# Fitting a nanobody to a Weissella DUF1934 protein

A strand tyrosine, in the company of several leucines, marks the binding site on this target, a DUF1934 domain-containing protein from Weissella. It offers a nanobody both a ring to pack against and a hydroxyl for hydrogen bonding.

Target sequence: MESRLIKVQLKTTIQQADDIETFTFNETGTLIQKNGHLYLRFNESVPVETPVLIKLEPKNNIMHLNRQGQSQLKLVLNPKHFTKVHYQTPLGLLPLEVKTNNLEFSLASDVSTGEIKTRYQLYQNQQLVGNYTFHLIYQTR

Starting nanobody: QVQLQESGGGLVQAGGSLRLSCAASGNTYGIIIMGWYRQAPGKEREFVAAISRDDRTAYADSVKGRFTISRDNAKNTVYLQMNSLKPEDTAVYYCASNLEIYWGQGTQVTVSS

In silico complex, binder last:
Amino acid sequence: MESRLIKVQLKTTIQQADDIETFTFNETGTLIQKNGHLYLRFNESVPVETPVLIKLEPKNNIMHLNRQGQSQLKLVLNPKHFTKVHYQTPLGLLPLEVKTNNLEFSLASDVSTGEIKTRYQLYQNQQLVGNYTFHLIYQTR
Amino acid sequence: QVQLQESGGGLVQAGGSLRLSCAASGNTYGIIIMGWYRQAPGKEREFVAAISRDDRTAYADSVKGRFTISRDNAKNTVYLQMNSLKPEDTAVYYCASNLEIYWGQGTQVTVSS
């Protein structure tokens, strides 16, 4: 199990009603491949450094996203089902649900490069919080 | 786009009071929690107070009983009332929202002895 250095380009688009906001990150991080799963680690460096862990299960078409800021967010993106979001805040655990509209992996055979595209929606008490587009490209250095 | 703008910082003597405001503009439809964080020179940014859409609140132990967070939904504004201020409260105060993705630019609070 060997850690490889990667460059990560991440574009996250948040759409709420008619408004769209895009966040772009260009970061360095690490990639580990273990038991058919991929683990990407990097930091979102602006506006506040926020560790991110992404676990890909390509065979199951599942992605786990863990943002470890002052509040901890854990998403499971699975197009087959609504999933529960773990959103740990200073107010305690706030229950959210995610609907994954699509999830696509385009990975090189040696996984040295890859592209992840997903669109998902977050809900609180069956009320839409927002629409999210996540586009990540990584490549080994 | 959500934009957060803090205001109300300044210089105040110990024991005094300030009220910070964080106005959210743009598309605020999906905001479910807003909070205040602060960062003193040479220290990491730390949690101060938060308020949820359903008016639940939380405070750091160091500010309980002195600080009160509130909101005005009609103005999409969150307030931090800071009473009995101490020199240790000196910091840049930042407003943040959902998932700590949206941050304001910060407002300086300086408490002199």

All structures and binding effects here come from prediction, not from experiment. Numbering runs sequentially along each chain rather than by an antibody scheme.

That tyrosine, target Y87, initially meets L99 in the binder's CDR3. Each variant substitutes binder residues in the best design so far, called the reference.

## 1. Positions 53 and 101

We change R to Y at position 53 in CDR2 and I to V at position 101 in CDR3. R53 grazes target Q127, while I101 rests on target I14 and F23. In this binder, the pair is predicted to leave binding about the same, so the reference stands. Y53 lies against target Q124 and V101 keeps only F23, so a small gain may offset a small loss.

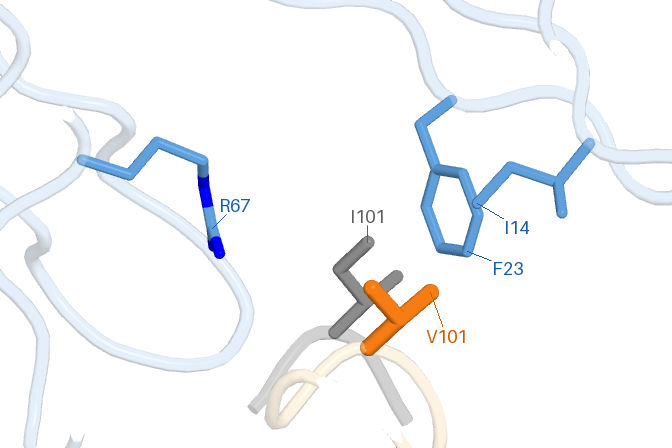
I to V at position 101 beside target I14, F23 and R67, with the old side chain gray, the new one orange and target residues blue. These views use one predicted model apiece and draw its polar contacts as dashes; the text counts only contacts that most of the models share.

## 2. Position 100

E to D at position 100 shortens a CDR3 acid that hydrogen-bonds to the backbone of target Q70 and S71. Judged against the reference, it confers no clear change in predicted binding and is not kept. D100 preserves both bonds, suggesting that either length reaches this loop.

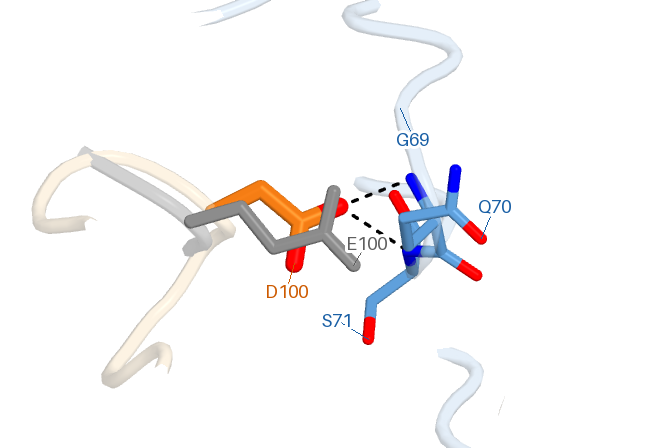
E to D at position 100, with target G69, Q70 and S71.

## 3. Position 58

A to Y at position 58 enlarges a CDR2 residue sitting against target P90 and L91. As a result, predicted affinity is lost, and alanine stays. The complex has no reliable pose, though the rigid ring may simply be too bulky here.

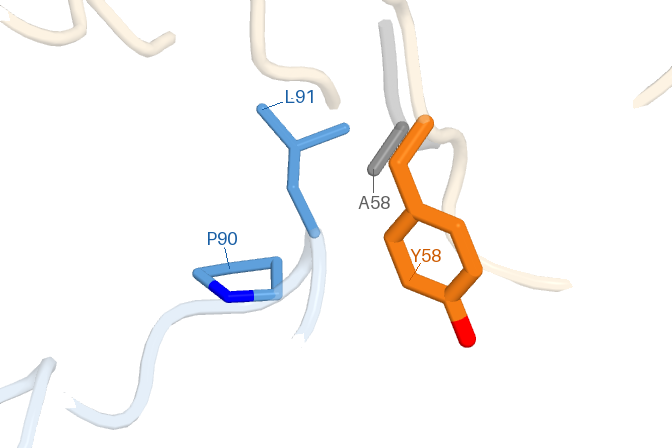
A to Y at position 58, with target P90 and L91.

## 4. Position 58

A to Q at position 58 alters the same contact with target P90 and L91. This variant shows essentially no change in computed affinity and is set aside. Q58 retains both partners, so a longer side chain seems acceptable if it can bend.

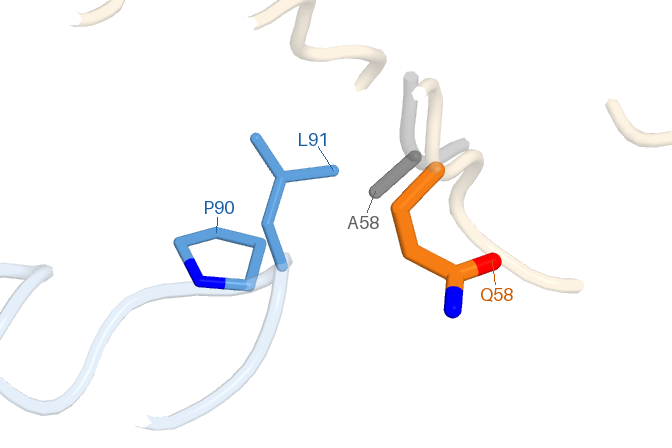
A to Q at position 58, with target P90 and L91.

## 5. Position 27

N to H at position 27 replaces a CDR1 residue hydrogen-bonded to target D19 and the backbone of target Q16. With histidine in place, the target is predicted to be engaged about as well as by the reference, which stands. H27 packs against both residues and bonds to D19, apparently an even trade.

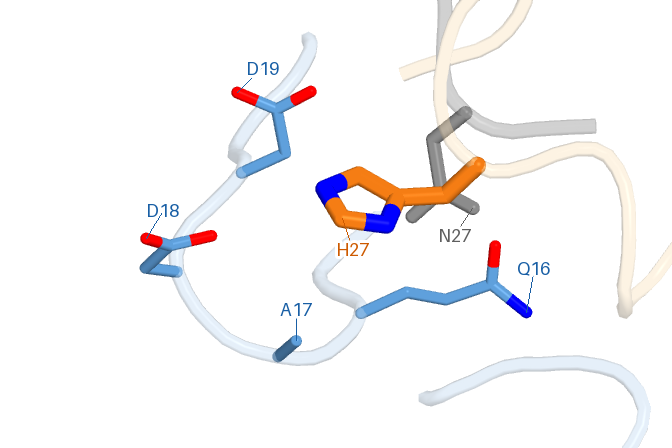
N to H at position 27, with target Q16, A17, D18 and D19.

## 6. Positions 53 and 99

The binder is altered by R to I at position 53 and L to F at position 99. R53 skims target Q127, and L99 packs against target L73 and Y87. The modelled grip tightens, making this the reference.

F99 keeps those contacts and its backbone hydrogen bonds to target R67 and Y87, and also reaches target L96 and L122. I53 only brushes target Q124. Better filling of the hydrophobic pocket is the likely explanation, although the phenylalanine is not tested alone.

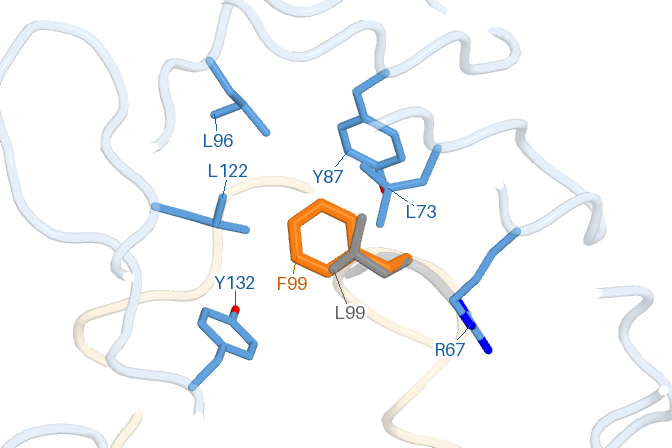
L to F at position 99, among target R67, L73, Y87, L96, L122 and Y132.

## 7. Positions 53 and 101

Next come I to T at position 53, on the fringe of target Q124, and I to L at position 101, against target I14 and F23. In this binder, they do not appreciably alter predicted binding, and neither is retained. Both new residues make only glancing contact, hinting that close packing at 101 is dispensable.

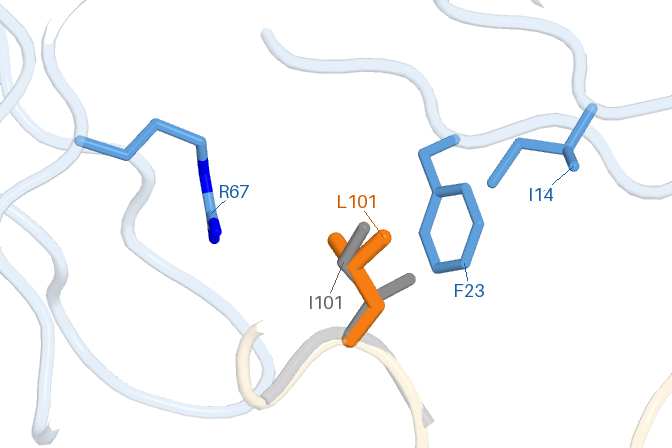
I to L at position 101, with target I14, F23 and R67.

## 8. Positions 29 and 100

Y to M at position 29 accompanies E to V at position 100. Y29, in CDR1, lightly touches target L128, while E100 lies against target Q70 and hydrogen-bonds to S71. Judged against the reference, the pair confers greatly diminished predicted binding and is dropped. No dependable pose emerges. Valine cannot make the acid's side-chain hydrogen bonds, but losing the tyrosine may also matter.

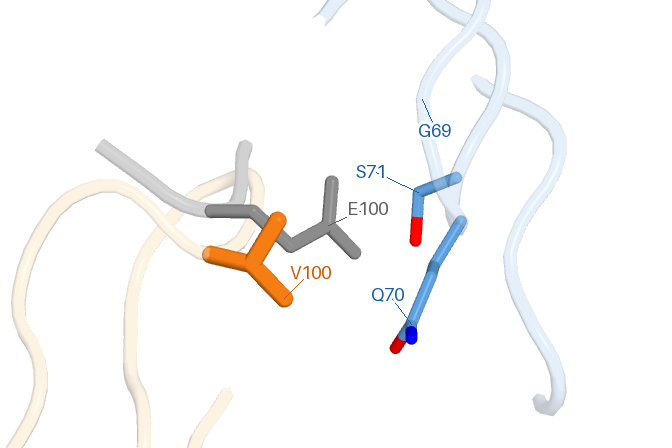
E to V at position 100, with target G69, Q70 and S71.

## 9. Positions 101 and 102

Here we have I to T at position 101 and Y to R at position 102. I101 covers target I14 and F23, and Y102 leans on target E21 and F23. As a result of these substitutions, predicted affinity is gained, and both enter the reference.

R102 forms a salt bridge with E21 and a hydrogen bond to target Q16, whereas T101 hardly meets the target. Pairing the acid with a positive charge plausibly outweighs the lost packing, though the two effects are not separated.

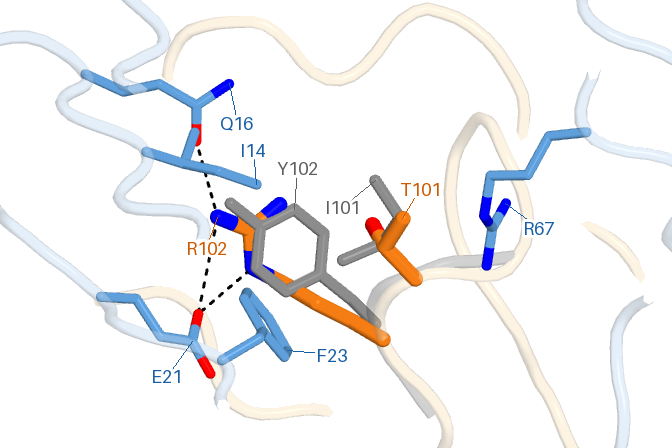
Y to R at position 102 and I to T at position 101, with target I14, Q16, E21, F23 and R67.

## 10. Positions 29 and 33

CDR1 takes Y to R at position 29 and I to P at position 33. In the current reference, Y29 contacts target Q16 and L128, bonding to the latter's backbone, and I33 touches target Y87, T89, L91 and L94. The variant shows a large loss in computed affinity and is discarded.

R29 settles against target A17, P33 has no stable contact, and neighbouring binder I32 loses target Y87 and L96. Proline may distort the loop, compounding the loss of the tyrosine's bond.

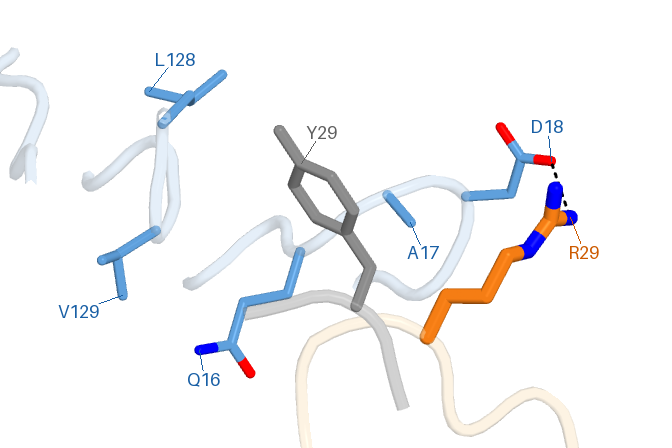
Y to R at position 29, with target Q16, A17, D18, L128 and V129.

## 11. Positions 58 and 99

A to I at position 58, beside target P90 and L91, joins F to V at position 99, in the leucine-lined pocket. With these in place, the target is predicted to be engaged far worse than by the reference, which stays. The pose is uncertain. Valine probably underfills the pocket, and branched isoleucine could crowd the target loop.

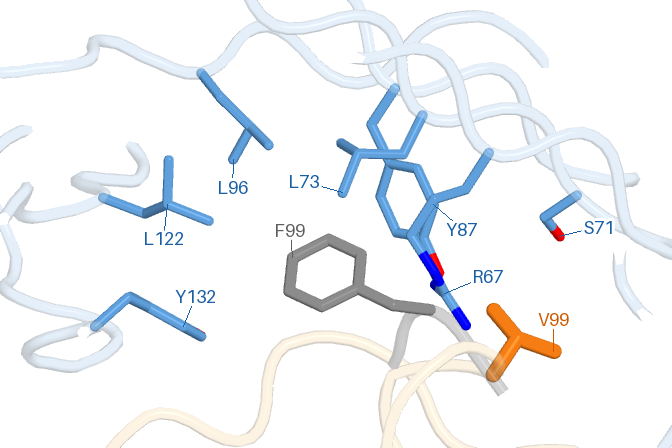
F to V at position 99, among target R67, S71, L73, Y87, L96, L122 and Y132.

## 12. Positions 51 and 102

The binder is altered by I to W at position 51, which grazes target L91, and R to H at position 102, the partner of target Q16 and E21. Its modelled grip loosens, so neither is kept. W51 remains marginal to the interface. H102 hydrogen-bonds to E21 and meets target F23, but lacks the salt bridge and the Q16 bond. That fits a role for charge, without ruling out a cost from tryptophan's bulk.

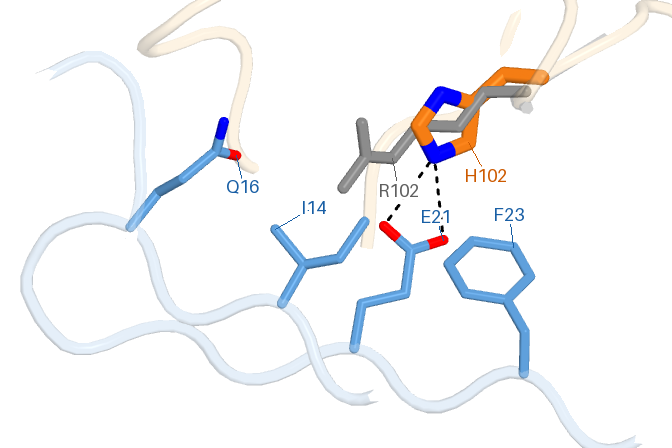
R to H at position 102, with target I14, Q16, E21 and F23.

## 13. Position 33

I to L at position 33 moves the branch point of a side chain touching target Y87, T89, L91 and L94. In this binder, the substitution boosts predicted binding and joins the reference. L33 packs against Y87 and L91, and binder R45 loses a backbone hydrogen bond to target Q70. These contacts do not explain the gain.

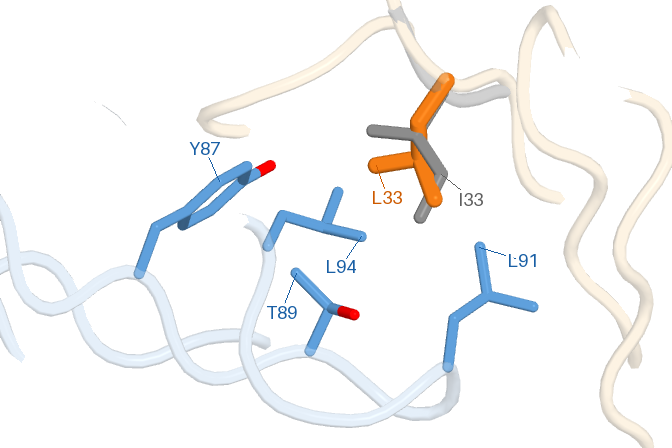
I to L at position 33, with target Y87, T89, L91 and L94.

## 14. Positions 34 and 56

M to I at position 34 comes with R to L at position 56. M34 has no persistent target contact, and R56 hydrogen-bonds to the backbone of target L91. Judged against the reference, the pair confers improved predicted binding and is carried forward. I34 likewise makes no lasting contact and L56 merely brushes L91, so the benefit may be indirect, perhaps through loop conformation.

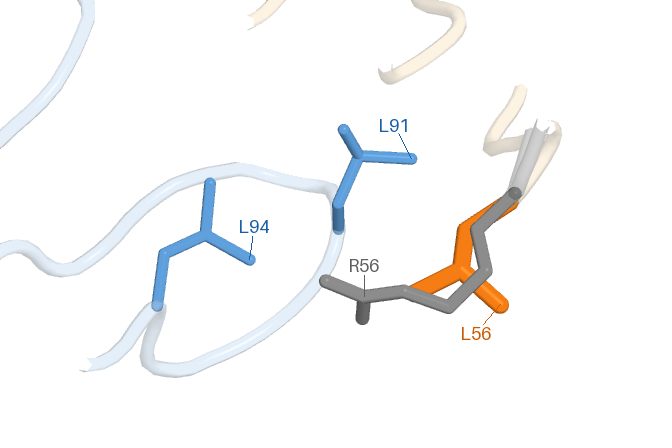
R to L at position 56, with target L91 and L94.

## 15. Positions 27 and 52

We combine N to R at position 27 with S to V at position 52. N27 bonds to target D19 and the Q16 backbone, while S52 just reaches target L91. As a result of the pair, much predicted affinity is lost, and the reference holds.

R27 gains a salt bridge to target D18, and V52 packs against target L91 and L94. However, the Q16 bond disappears, binder L33 and N98 lose target Y87, and binder A50 loses L91. The new contacts may pull the nanobody out of its seat.

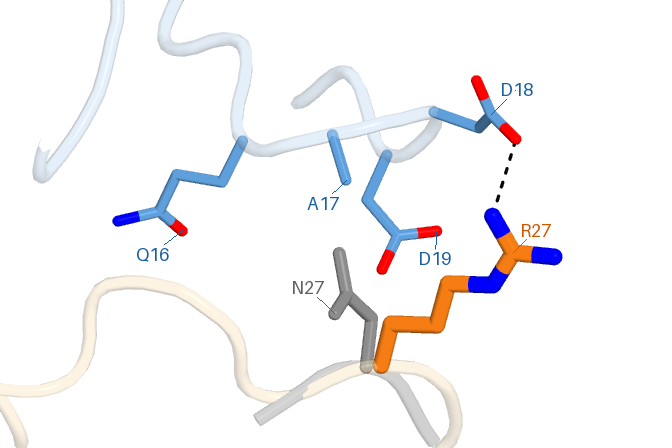
N to R at position 27, with target Q16, A17, D18 and D19.

## 16. Positions 32 and 33

I to F at position 32 and L to S at position 33 replace two residues resting on target Y87. I32 also meets target Q124, and L33 now meets T89 as well as L91. This variant shows a steep loss in computed affinity and is rejected. With no trustworthy pose, we can only suspect crowding by phenylalanine, lost hydrophobic packing with serine, or both.

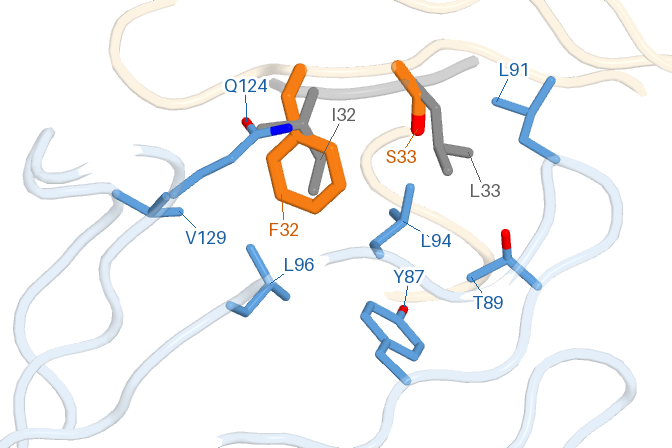
I to F at position 32 and L to S at position 33, with target Y87, T89, L91, L94, L96, Q124 and V129.

## 17. Position 53

I to R at position 53 restores the original residue where isoleucine skims target Q124. With arginine back, the target is predicted to be engaged about as well as by the reference, which is retained. R53 also only skims Q124, supporting the inference that F99 drives the gain in variant 6.

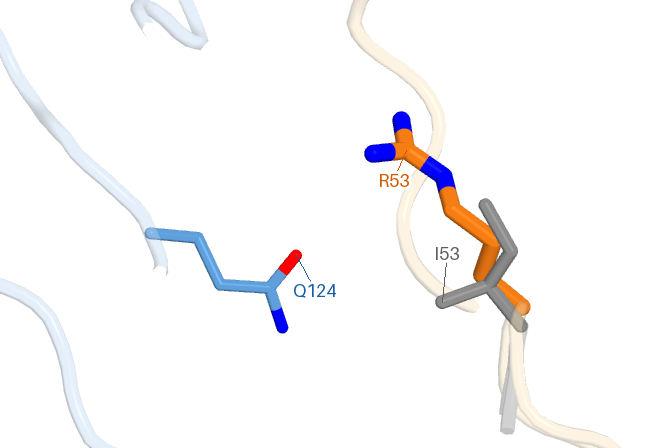
I to R at position 53, with target Q124.

## What the target wants

The best design is variant 14, carrying L33, I34, I53, L56, F99, T101 and R102. It is predicted to bind far better than the starting nanobody, through a confidently modelled interface.

Final sequence: QVQLQESGGGLVQAGGSLRLSCAASGNTYGIILIGWYRQAPGKEREFVAAISIDDLTAYADSVKGRFTISRDNAKNTVYLQMNSLKPEDTAVYYCASNFETRWGQGTQVTVSS

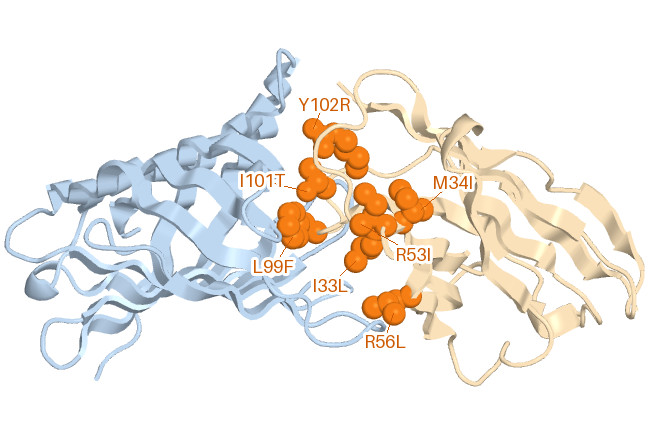
The final complex, with the target pale blue, the binder pale orange and side chains that differ from the start as orange spheres.

The predictions favor a hydrophobic centre around target Y87: phenylalanine at binder position 99 to reach the pocket's leucines, and aliphatic residues at 32 and 33, with leucine preferred over isoleucine at 33. Around it, they favor matched polar groups: arginine at 102 for target E21 and Q16, either acid at 100 for the backbone of target Q70 and S71, asparagine or histidine at 27, and the original tyrosine at 29. Binder positions 53 and 101 appear permissive, and 58 accepts alanine or glutamine.

Tyrosine at 58 is disfavored on its own. The other warnings come from paired substitutions and are less certain: avoid shrinking 99, removing the charge at 100 or 102, putting proline or serine at 33, or adding peripheral contacts at the expense of packing around target Y87.